# Shaping a minibinder against a bacterial FkbM domain protein

The starting design is a 78-residue minibinder that lays one strand alongside a strand of its target, a bacterial methyltransferase FkbM domain-containing protein.

Target: MTIPMHELAFDAAGSDDLVEVPFNGVKLFPWRGDDLIGRHVIGSRSYEPHVLPRFLDSLSAGASVLDVGANIGTFSLTAAKAVGARGTVISVEPIAKNLRSLLAGARANGFGHMTILPVAASGHRHVVSMLRSADSSNGIVDEHIAEETADSRVEAVRLDEALAHLTRIDVVKIDIEGHEPIAWPGMCALISRHRPMVFSEMNPLAIRNHSRLDAPVYLDMLFAHTDAIYVLHLGGRIVRCTSTQEIMREWVEVNRRHGSNGEIFVDLMFQAIR

Starting binder: MKKYYFRAIARIKDSNGRENKIEYVAYVEDDDDDDDDDLEELKEFVEQSLLQLLEFAKLFDEDDEVDIDVEFIGEVED

Modelled complex:
Amino acid sequence: MTIPMHELAFDAAGSDDLVEVPFNGVKLFPWRGDDLIGRHVIGSRSYEPHVLPRFLDSLSAGASVLDVGANIGTFSLTAAKAVGARGTVISVEPIAKNLRSLLAGARANGFGHMTILPVAASGHRHVVSMLRSADSSNGIVDEHIAEETADSRVEAVRLDEALAHLTRIDVVKIDIEGHEPIAWPGMCALISRHRPMVFSEMNPLAIRNHSRLDAPVYLDMLFAHTDAIYVLHLGGRIVRCTSTQEIMREWVEVNRRHGSNGEIFVDLMFQAIR
Amino acid sequence: MKKYYFRAIARIKDSNGRENKIEYVAYVEDDDDDDDDDLEELKEFVEQSLLQLLEFAKLFDEDDEVDIDVEFIGEVED
Repeated sequence: MTIPMHELAFDAAGSDDLVEVPFNGVKLFPWRGDDLIGRHVIGSRSYEPHVLPRFLDSLSAGASVLDVGANIGTFSLTAAKAVGARGTVISVEPIAKNLRSLLAGARANGFGHMTILPVAASGHRHVVSMLRSADSSNGIVDEHIAEETADSRVEAVRLDEALAHLTRIDVVKIDIEGHEPIAWPGMCALISRHRPMVFSEMNPLAIRNHSRLDAPVYLDMLFAHTDAIYVLHLGGRIVRCTSTQEIMREWVEVNRRHGSNGEIFVDLMFQAIR
Repeated sequence: MKKYYFRAIARIKDSNGRENKIEYVAYVEDDDDDDDDDLEELKEFVEQSLLQLLEFAKLFDEDDEVDIDVEFIGEVED
């Protein structure tokens, strides 16, 4: 018998405070000590300005949204406002501190049409290892870390199975810190069935480090669903790519232009058509 | 070995009557294949496991009402 819950990541010494912050017409609840996402939303009231507006523009009233890697809810909560009470938002997030932020936001905004899944997305059912991170995730899912060296463990599920009962998914966002190639095989049937608009982070260094796969492998998985993928750059430039190689060239070029050794990632947007 | 697959929904109602949903999907391995009552025992186990997760992650307050519904989804062979 598998008992995954007692092995979930949990900061029992969580003495930090949730801070109510207005953000794009909703209330967010970052932790005061959050190093990245919370710092951005507390300080500047902005997060991912090249992605969030396009994501929200893709939503209609009554739409159904799947947010894989919901974190503190910057996309989930703003989506819940945009789709309204007749819509649906499903938020997948494994990390306890992020779940507390997310639930606090759902309550304070009155979003009873949000459903939270406290799990990691994966290609198969298992318990996965996490490393505590100083970045915005408060933790990183990494299937290749030995159990003895992991900070904590969480339940991982196939979203194709967990969400098989859904009749509609209009928009999907996935940002799971480089775990995307491991998770995608467990959710690709949902993508083919519902043919949503998809937003994905594409971070080659994180993909290599945390899934032990190369980014082109992930991009090939995405191109199974579409003929074109749009790269969303900071500053608003959008580039339509029709191959894995074109996307990788965009990533190489942005890193070269800024003197970066692969640390600058890109964001992707596409309409699933199969 | 058989794995039994469940979906559990926790409805958490605060003191103001606002209700939010946490949905959990679990599989449970059972090596005992001759007991007709296993599913109800497994549902109770899944319910208690989700309640422990909610408490451990501090996903409800002392004043909250928590109602958990567990549905058997199916069997899965390894």

Residues belong to the binder unless marked as the target's. In the second strand, Lys21 and Glu23 form backbone hydrogen bonds with target Ile116, while Ile22 and Tyr24 cover target Pro118. The binder's helix meets the target's N-terminal stretch, and the following loop reaches the helix carrying target Leu99, Arg100, Leu103 and Arg107.

Every structure, gain, loss and tie described here is computed rather than measured.

## Trial 1

Q: Ile12 grazes target Leu103 and Arg107, Tyr27 rests on target Arg125, and Leu53 contacts target Met5 and Pro118. Is Ile12Val/Tyr27Lys/Leu53Met stronger, weaker or unchanged?

A: About unchanged, by prediction, so the starting design remains the current lead. Val12 and Met53 make only light contact, while Lys27 still lies against target Arg125. New hydrogen bonds from Tyr24 and Val25 may offset the looser packing.

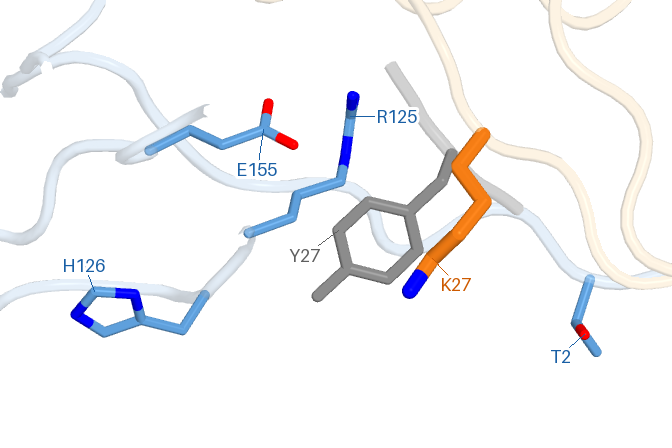
Tyr27Lys beside target Arg125 and Glu155, with the old side chain gray, the new one orange and target residues blue. Each close-up shows one of several predicted models, with close polar atoms joined by dashes; a bond that most other predictions lack is treated as absent in the text.

## Trial 2

Q: In the helix, Phe56 leans on target Phe10. Does Phe56Ile damage the interface?

A: No, predicted binding holds, though the mutation is not kept. The binder shifts and Ile56 only brushes target Arg132, suggesting that the aromatic pairing is dispensable.

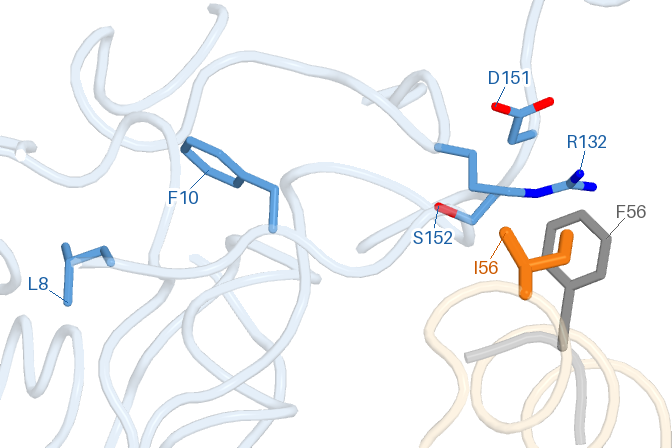
Phe56Ile with target Phe10 and Arg132.

## Trial 3

Q: Arg18, in the second strand, hydrogen-bonds to the backbone of target Arg107. In the helix, Phe45 covers target Met1 and Ile3, and Leu50 grazes target Met5. Does Arg18Tyr/Phe45Val/Leu50Ile strengthen binding?

A: No, modelled binding gets much weaker. Tyr18 settles on target Gly110, while Val45 and Ile50 make no lasting contact. Both are beta-branched, which helices tend to disfavor, but no single mutation can be blamed.

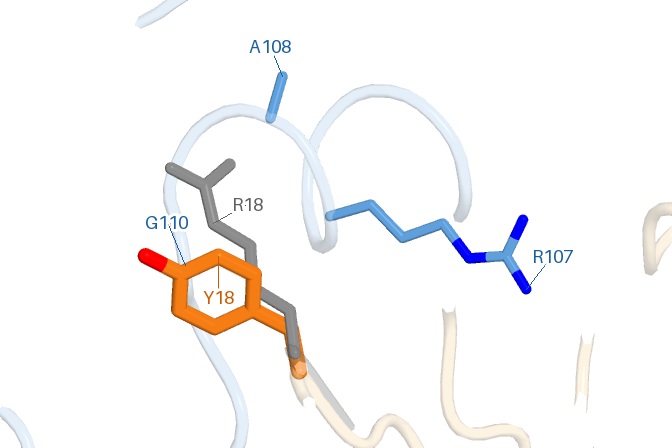
Arg18Tyr with target Arg107 and Gly110.

## Trial 4

Q: Tyr27 meets target Arg125, helix residue Ser49 skims target Met5, and loop residue Lys58 lies against the similarly charged target Arg100. If we make Tyr27Leu/Ser49Asn/Lys58Arg, do we lose affinity?

A: No, computed affinity is about the same, and the current lead stays. Leu27 still meets target Arg125, Asn49 makes only glancing contact, and Arg58 preserves the like-charge pairing, so the chemistry probably changes little.

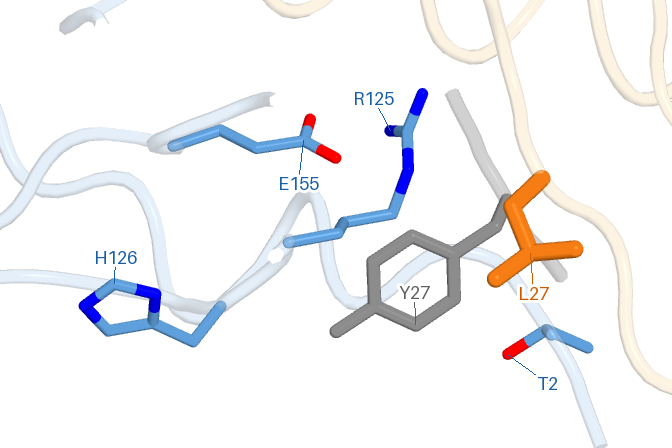
Tyr27Leu with target Arg125 and His126.

## Trial 5

Q: Helix residue Leu53 sits against target Met5 and Pro118. After Leu53Phe, does the binder bind more or less avidly?

A: Apparently neither, in the model, so leucine stays. Phe53 keeps target Pro118 and exchanges target Met5 for target Leu99, plausibly an even hydrophobic trade.

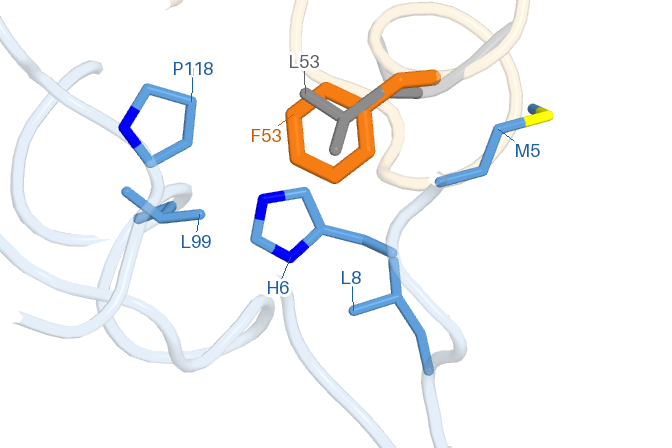
Leu53Phe with target Met5, Leu99 and Pro118.

## Trial 6

Q: Along the second strand, Tyr24 contacts target Pro118, Val119 and Glu155, Val25 meets target Ala162, and Tyr27 meets target Arg125. What affinity change is expected for Tyr24Phe/Val25Lys/Tyr27Phe?

A: A large predicted decrease. The binder can no longer be placed reliably, so contacts cannot explain the loss. Burying a lysine's charge where valine sat is one possible cost.

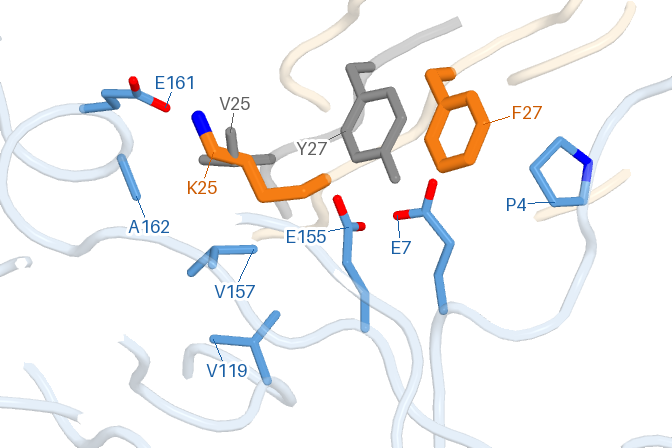
Tyr27Phe and Val25Lys with target Glu155, Val157 and Ala162.

## Trial 7

Q: Tyr27 lies against target Arg125. Which bin fits Tyr27Leu alone: stronger, weaker or no change?

A: No real change is predicted, and tyrosine stays. Leu27 maintains the contact, so a ring seems unnecessary. Elsewhere, Asp14 gains a salt bridge to target Arg107 while some hydrophobic packing is lost.

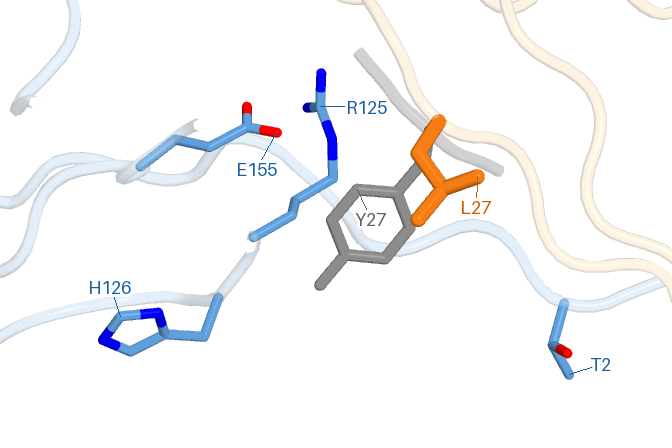
Tyr27Leu with target Thr2 and Arg125.

## Trial 8

Q: Glu23 pairs its backbone with target Ile116 and rests against target Leu117. Does Glu23Leu damage the interface?

A: No, it is predicted to benefit binding, and this variant becomes the current lead. Leu23 keeps both contacts, Val25 reaches target Val157, and Lys3 and Glu77 gain hydrogen bonds to target Arg125. Leucine probably suits its nonpolar neighbor better than a carboxylate, which is costly to withdraw from water.

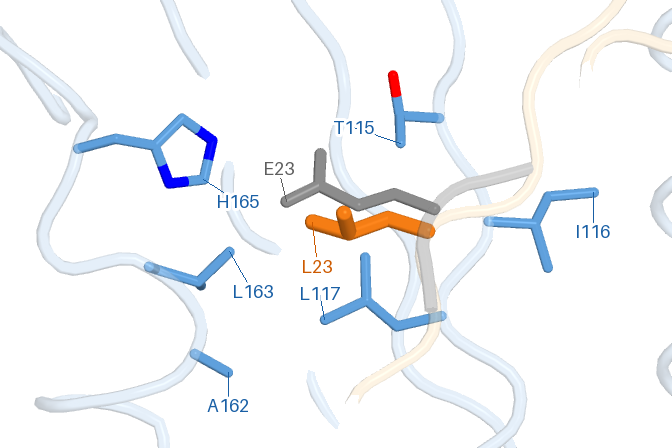
Glu23Leu with target Ile116, Leu117 and Leu163.

## Trial 9

Q: Tyr5, in the first strand, touches target Glu161 and hydrogen-bonds to target Ala162. Tyr24 contacts target Val119 and Glu155, and loop residue Leu59 nestles among target Leu99, Arg100 and Leu103. Does Tyr5Arg/Tyr24Ile/Leu59Ile strengthen binding?

A: No, predicted binding weakens sharply. The binder shifts, Arg5 hardly reaches target Glu161, and Ile24 keeps the old partners. Ile59 retains only target Leu99, so a poorer fit against the target helix may contribute.

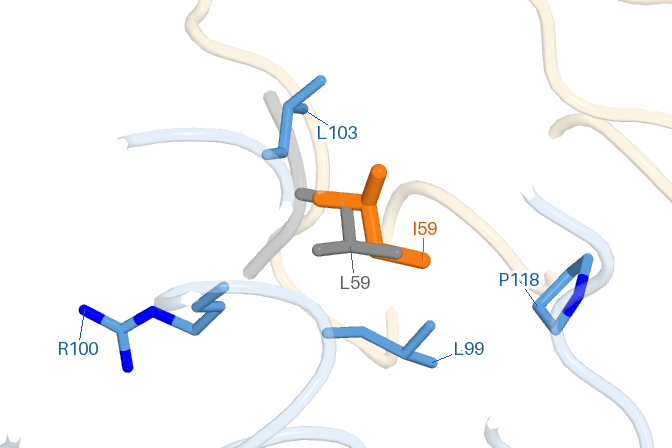
Leu59Ile with target Leu99, Arg100 and Leu103.

## Trial 10

Q: Tyr5 meets target Glu161 and Ala162, and Tyr24 meets target Val119 and Glu155. Strand residue Asn20 touches target Leu103 and hydrogen-bonds to the backbone of target Phe111. Does Tyr5Leu/Asn20Gly/Tyr24Ile cost affinity?

A: No, predicted affinity is kept, and the current lead stands. Leu5 loses steady contact, Gly20 skims the target, and Ile24 moves onto target Pro118. In the shifted binder, Ile12 gains a backbone hydrogen bond to target Arg107 and Arg7 bonds to target His165, perhaps compensating.

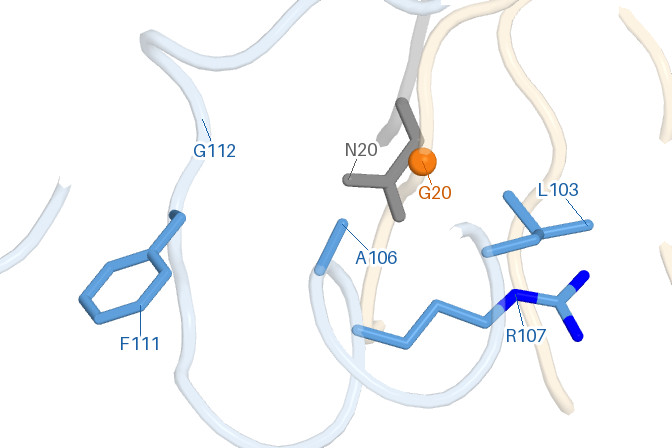
Asn20Gly with target Leu103, Arg107 and Phe111.

## Trial 11

Q: First-strand Arg7 hydrogen-bonds to the backbone of target Glu161 and Ala162 and rests on target His165. Glu19 grazes target Gly112, and Val25 contacts target Val157 and Ala162. Does Arg7Phe/Glu19Asn/Val25Ile bind more or less avidly?

A: Far less avidly, by prediction. No trustworthy arrangement emerges, so the cause is uncertain, although phenylalanine cannot supply arginine's side-chain hydrogen bonds.

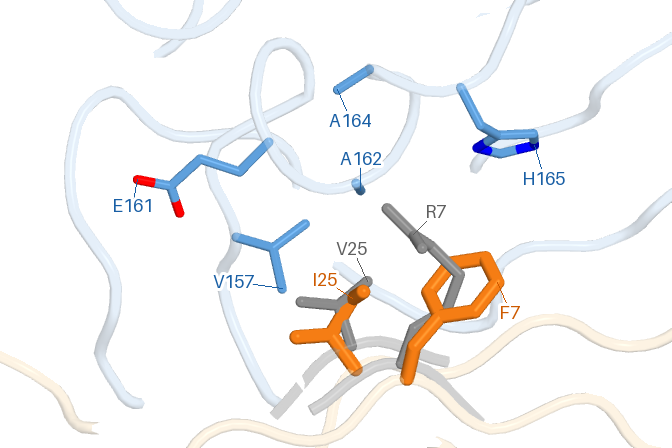
Val25Ile and Arg7Phe with target Val157, Ala162 and His165.

## Trial 12

Q: Tyr24 lies against target Val119 and Glu155. What is the expected affinity change for Tyr24Phe alone?

A: A computed decrease. The binder shifts, yet Phe24 keeps both partners and adds target Pro118, so lost packing is no explanation. The hydroxyl, which bonds to target Glu155 in some variants, may help a ring sit here. Trial 10 suggests that it is not essential in every setting.

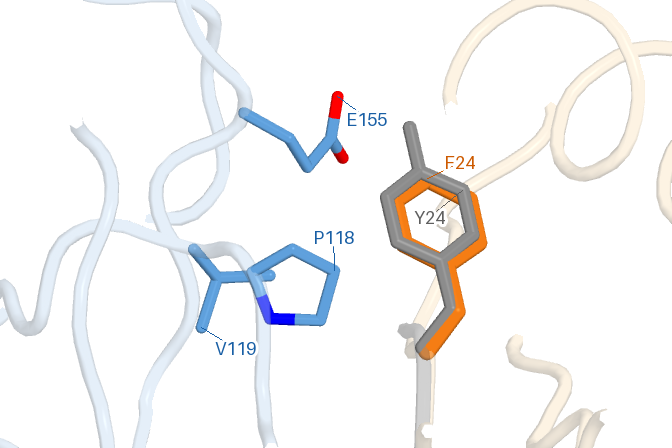
Tyr24Phe with target Pro118, Val119 and Glu155.

## Trial 13

Q: Glu19 brushes target Gly112, Tyr24 contacts target Val119 and Glu155, and loop residue Asp64 forms a salt bridge with target Arg107. Is Glu19Tyr/Tyr24Phe/Asp64Ser stronger, weaker or unchanged?

A: Much weaker in the prediction, with no dependable placement to inspect. Tyr24Phe is unfavorable alone, and the other mutations may deepen the loss.

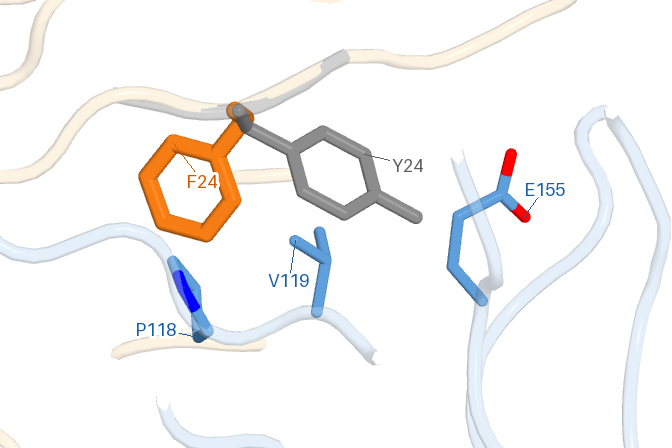
Tyr24Phe beside target Val119 and Glu155.

## Trial 14

Q: Asp64 pairs its charge with target Arg107. Does Asp64Asn harm the interface?

A: No, binding is expected to hold, and aspartate stays. Asn64 hydrogen-bonds to the same arginine, so a neutral polar partner appears sufficient.

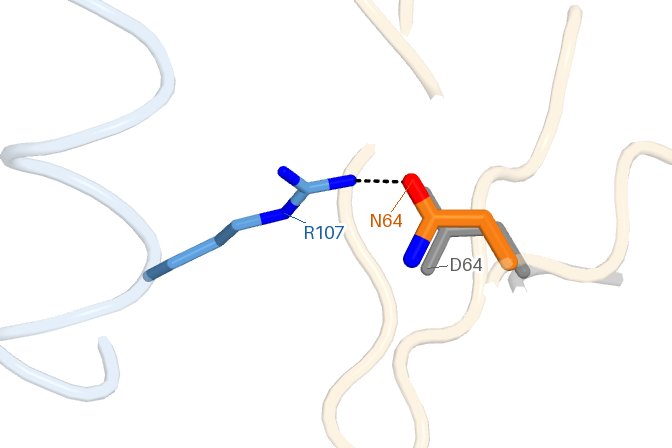
Asp64Asn with target Arg107.

## Trial 15

Q: In the second strand, Ile22 fits against target Ile116 and Pro118. Does Ile22Met strengthen binding?

A: No, modelled binding gets weaker. Met22 trades target Pro118 for target Leu103, which Leu59 loses as the binder shifts. The longer, more flexible side chain may disturb its neighbor's fit.

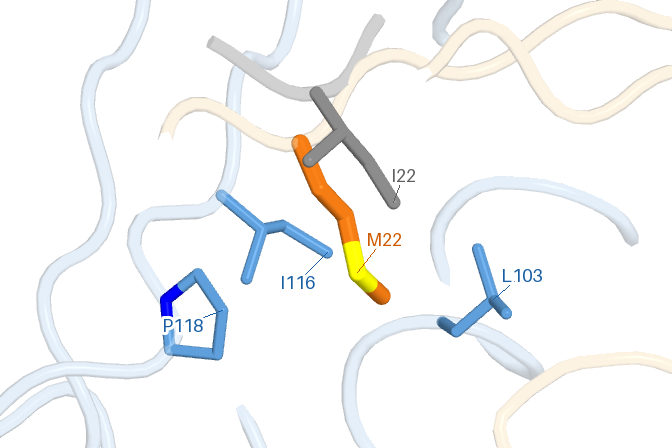
Ile22Met with target Leu103, Ile116 and Pro118.

## Trial 16

Q: Asn20 contacts target Leu103 and Phe111, Phe56 now rests on target Ala96 and Ser152, and Lys58 adjoins target Arg100. If we make Asn20Gly/Phe56Arg/Lys58Gly, do we lose affinity?

A: No, predicted affinity rises, and this variant becomes the current lead. Arg56 hydrogen-bonds to the backbone of target Leu8, and both glycines make only light contact. The binder shifts, with Ile12 bonding to target Arg107 and Tyr24 regaining target Pro118. Less repulsion near target Arg100 and more room at position 20 may help, but no mutation is tested alone.

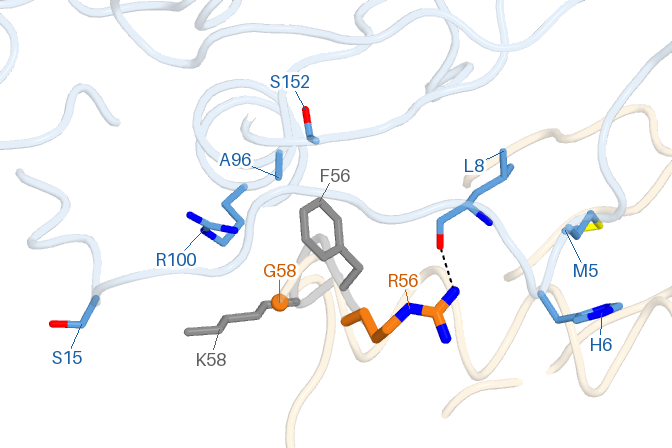
Phe56Arg and Lys58Gly with target Leu8, Ala96 and Arg100.

## Trial 17

Q: Glu19 skims target Ala106 and Arg107. Tyr24 covers target Met5, Pro118 and Val119 and hydrogen-bonds to target Glu155. Val25 touches target Ala162, and its backbone bonds to target Arg125. After Glu19Asn/Tyr24Lys/Val25Phe, is binding more or less avid?

A: Far less avid, the model suggests. Asn19 stays peripheral, Lys24 forms a salt bridge with target Glu155, and Phe25 contacts target Glu161 and Ala162. The charge pair probably cannot repay the lost ring packing and backbone bond.

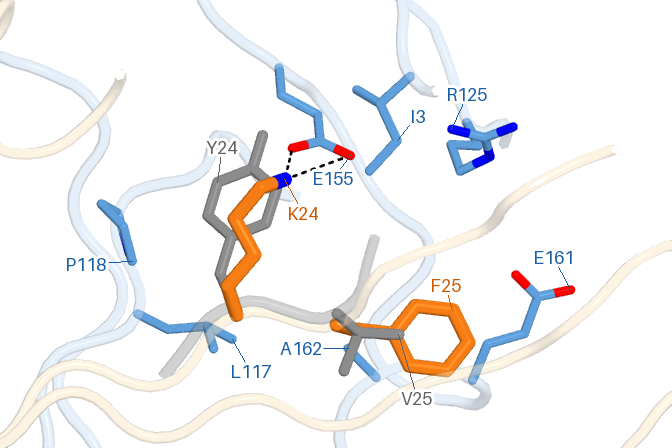
Tyr24Lys and Val25Phe with target Pro118, Glu155 and Ala162.

## The resulting design

The best design comes from trial 16 and carries Asn20Gly/Glu23Leu/Phe56Arg/Lys58Gly. It is predicted to bind far better than the start, with a confidently modelled interface.

Final binder: MKKYYFRAIARIKDSNGREGKILYVAYVEDDDDDDDDDLEELKEFVEQSLLQLLERAGLFDEDDEVDIDVEFIGEVED

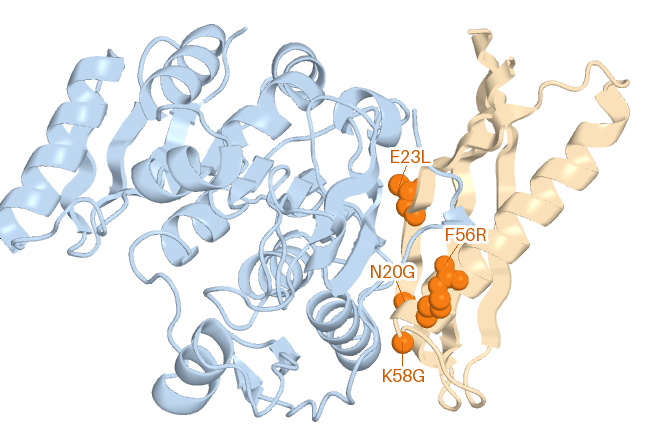
The final complex, with the target pale blue, the binder pale orange and side chains that differ from the start as orange spheres.

## What this target wants

The predictions favor a binder strand paired with target Ile116 and lined with well-fitting, largely nonpolar side chains. Single mutations support isoleucine over methionine at 22, leucine over glutamate at 23, and tyrosine over phenylalanine at 24.

Against the target helix, they favor Leu59 for packing and an acidic or amide side chain at 64 for target Arg107. Gly20, Arg56 and Gly58 are favored as a set. Positions 27 and 53 accept other hydrophobic residues without a clear gain.

The predictions caution against charge or extra bulk at 25, lysine at 24, replacing Arg7 or Glu19, and beta-branched residues at 45, 50 and 59. These warnings are less certain, because each rests on mutations made in combination.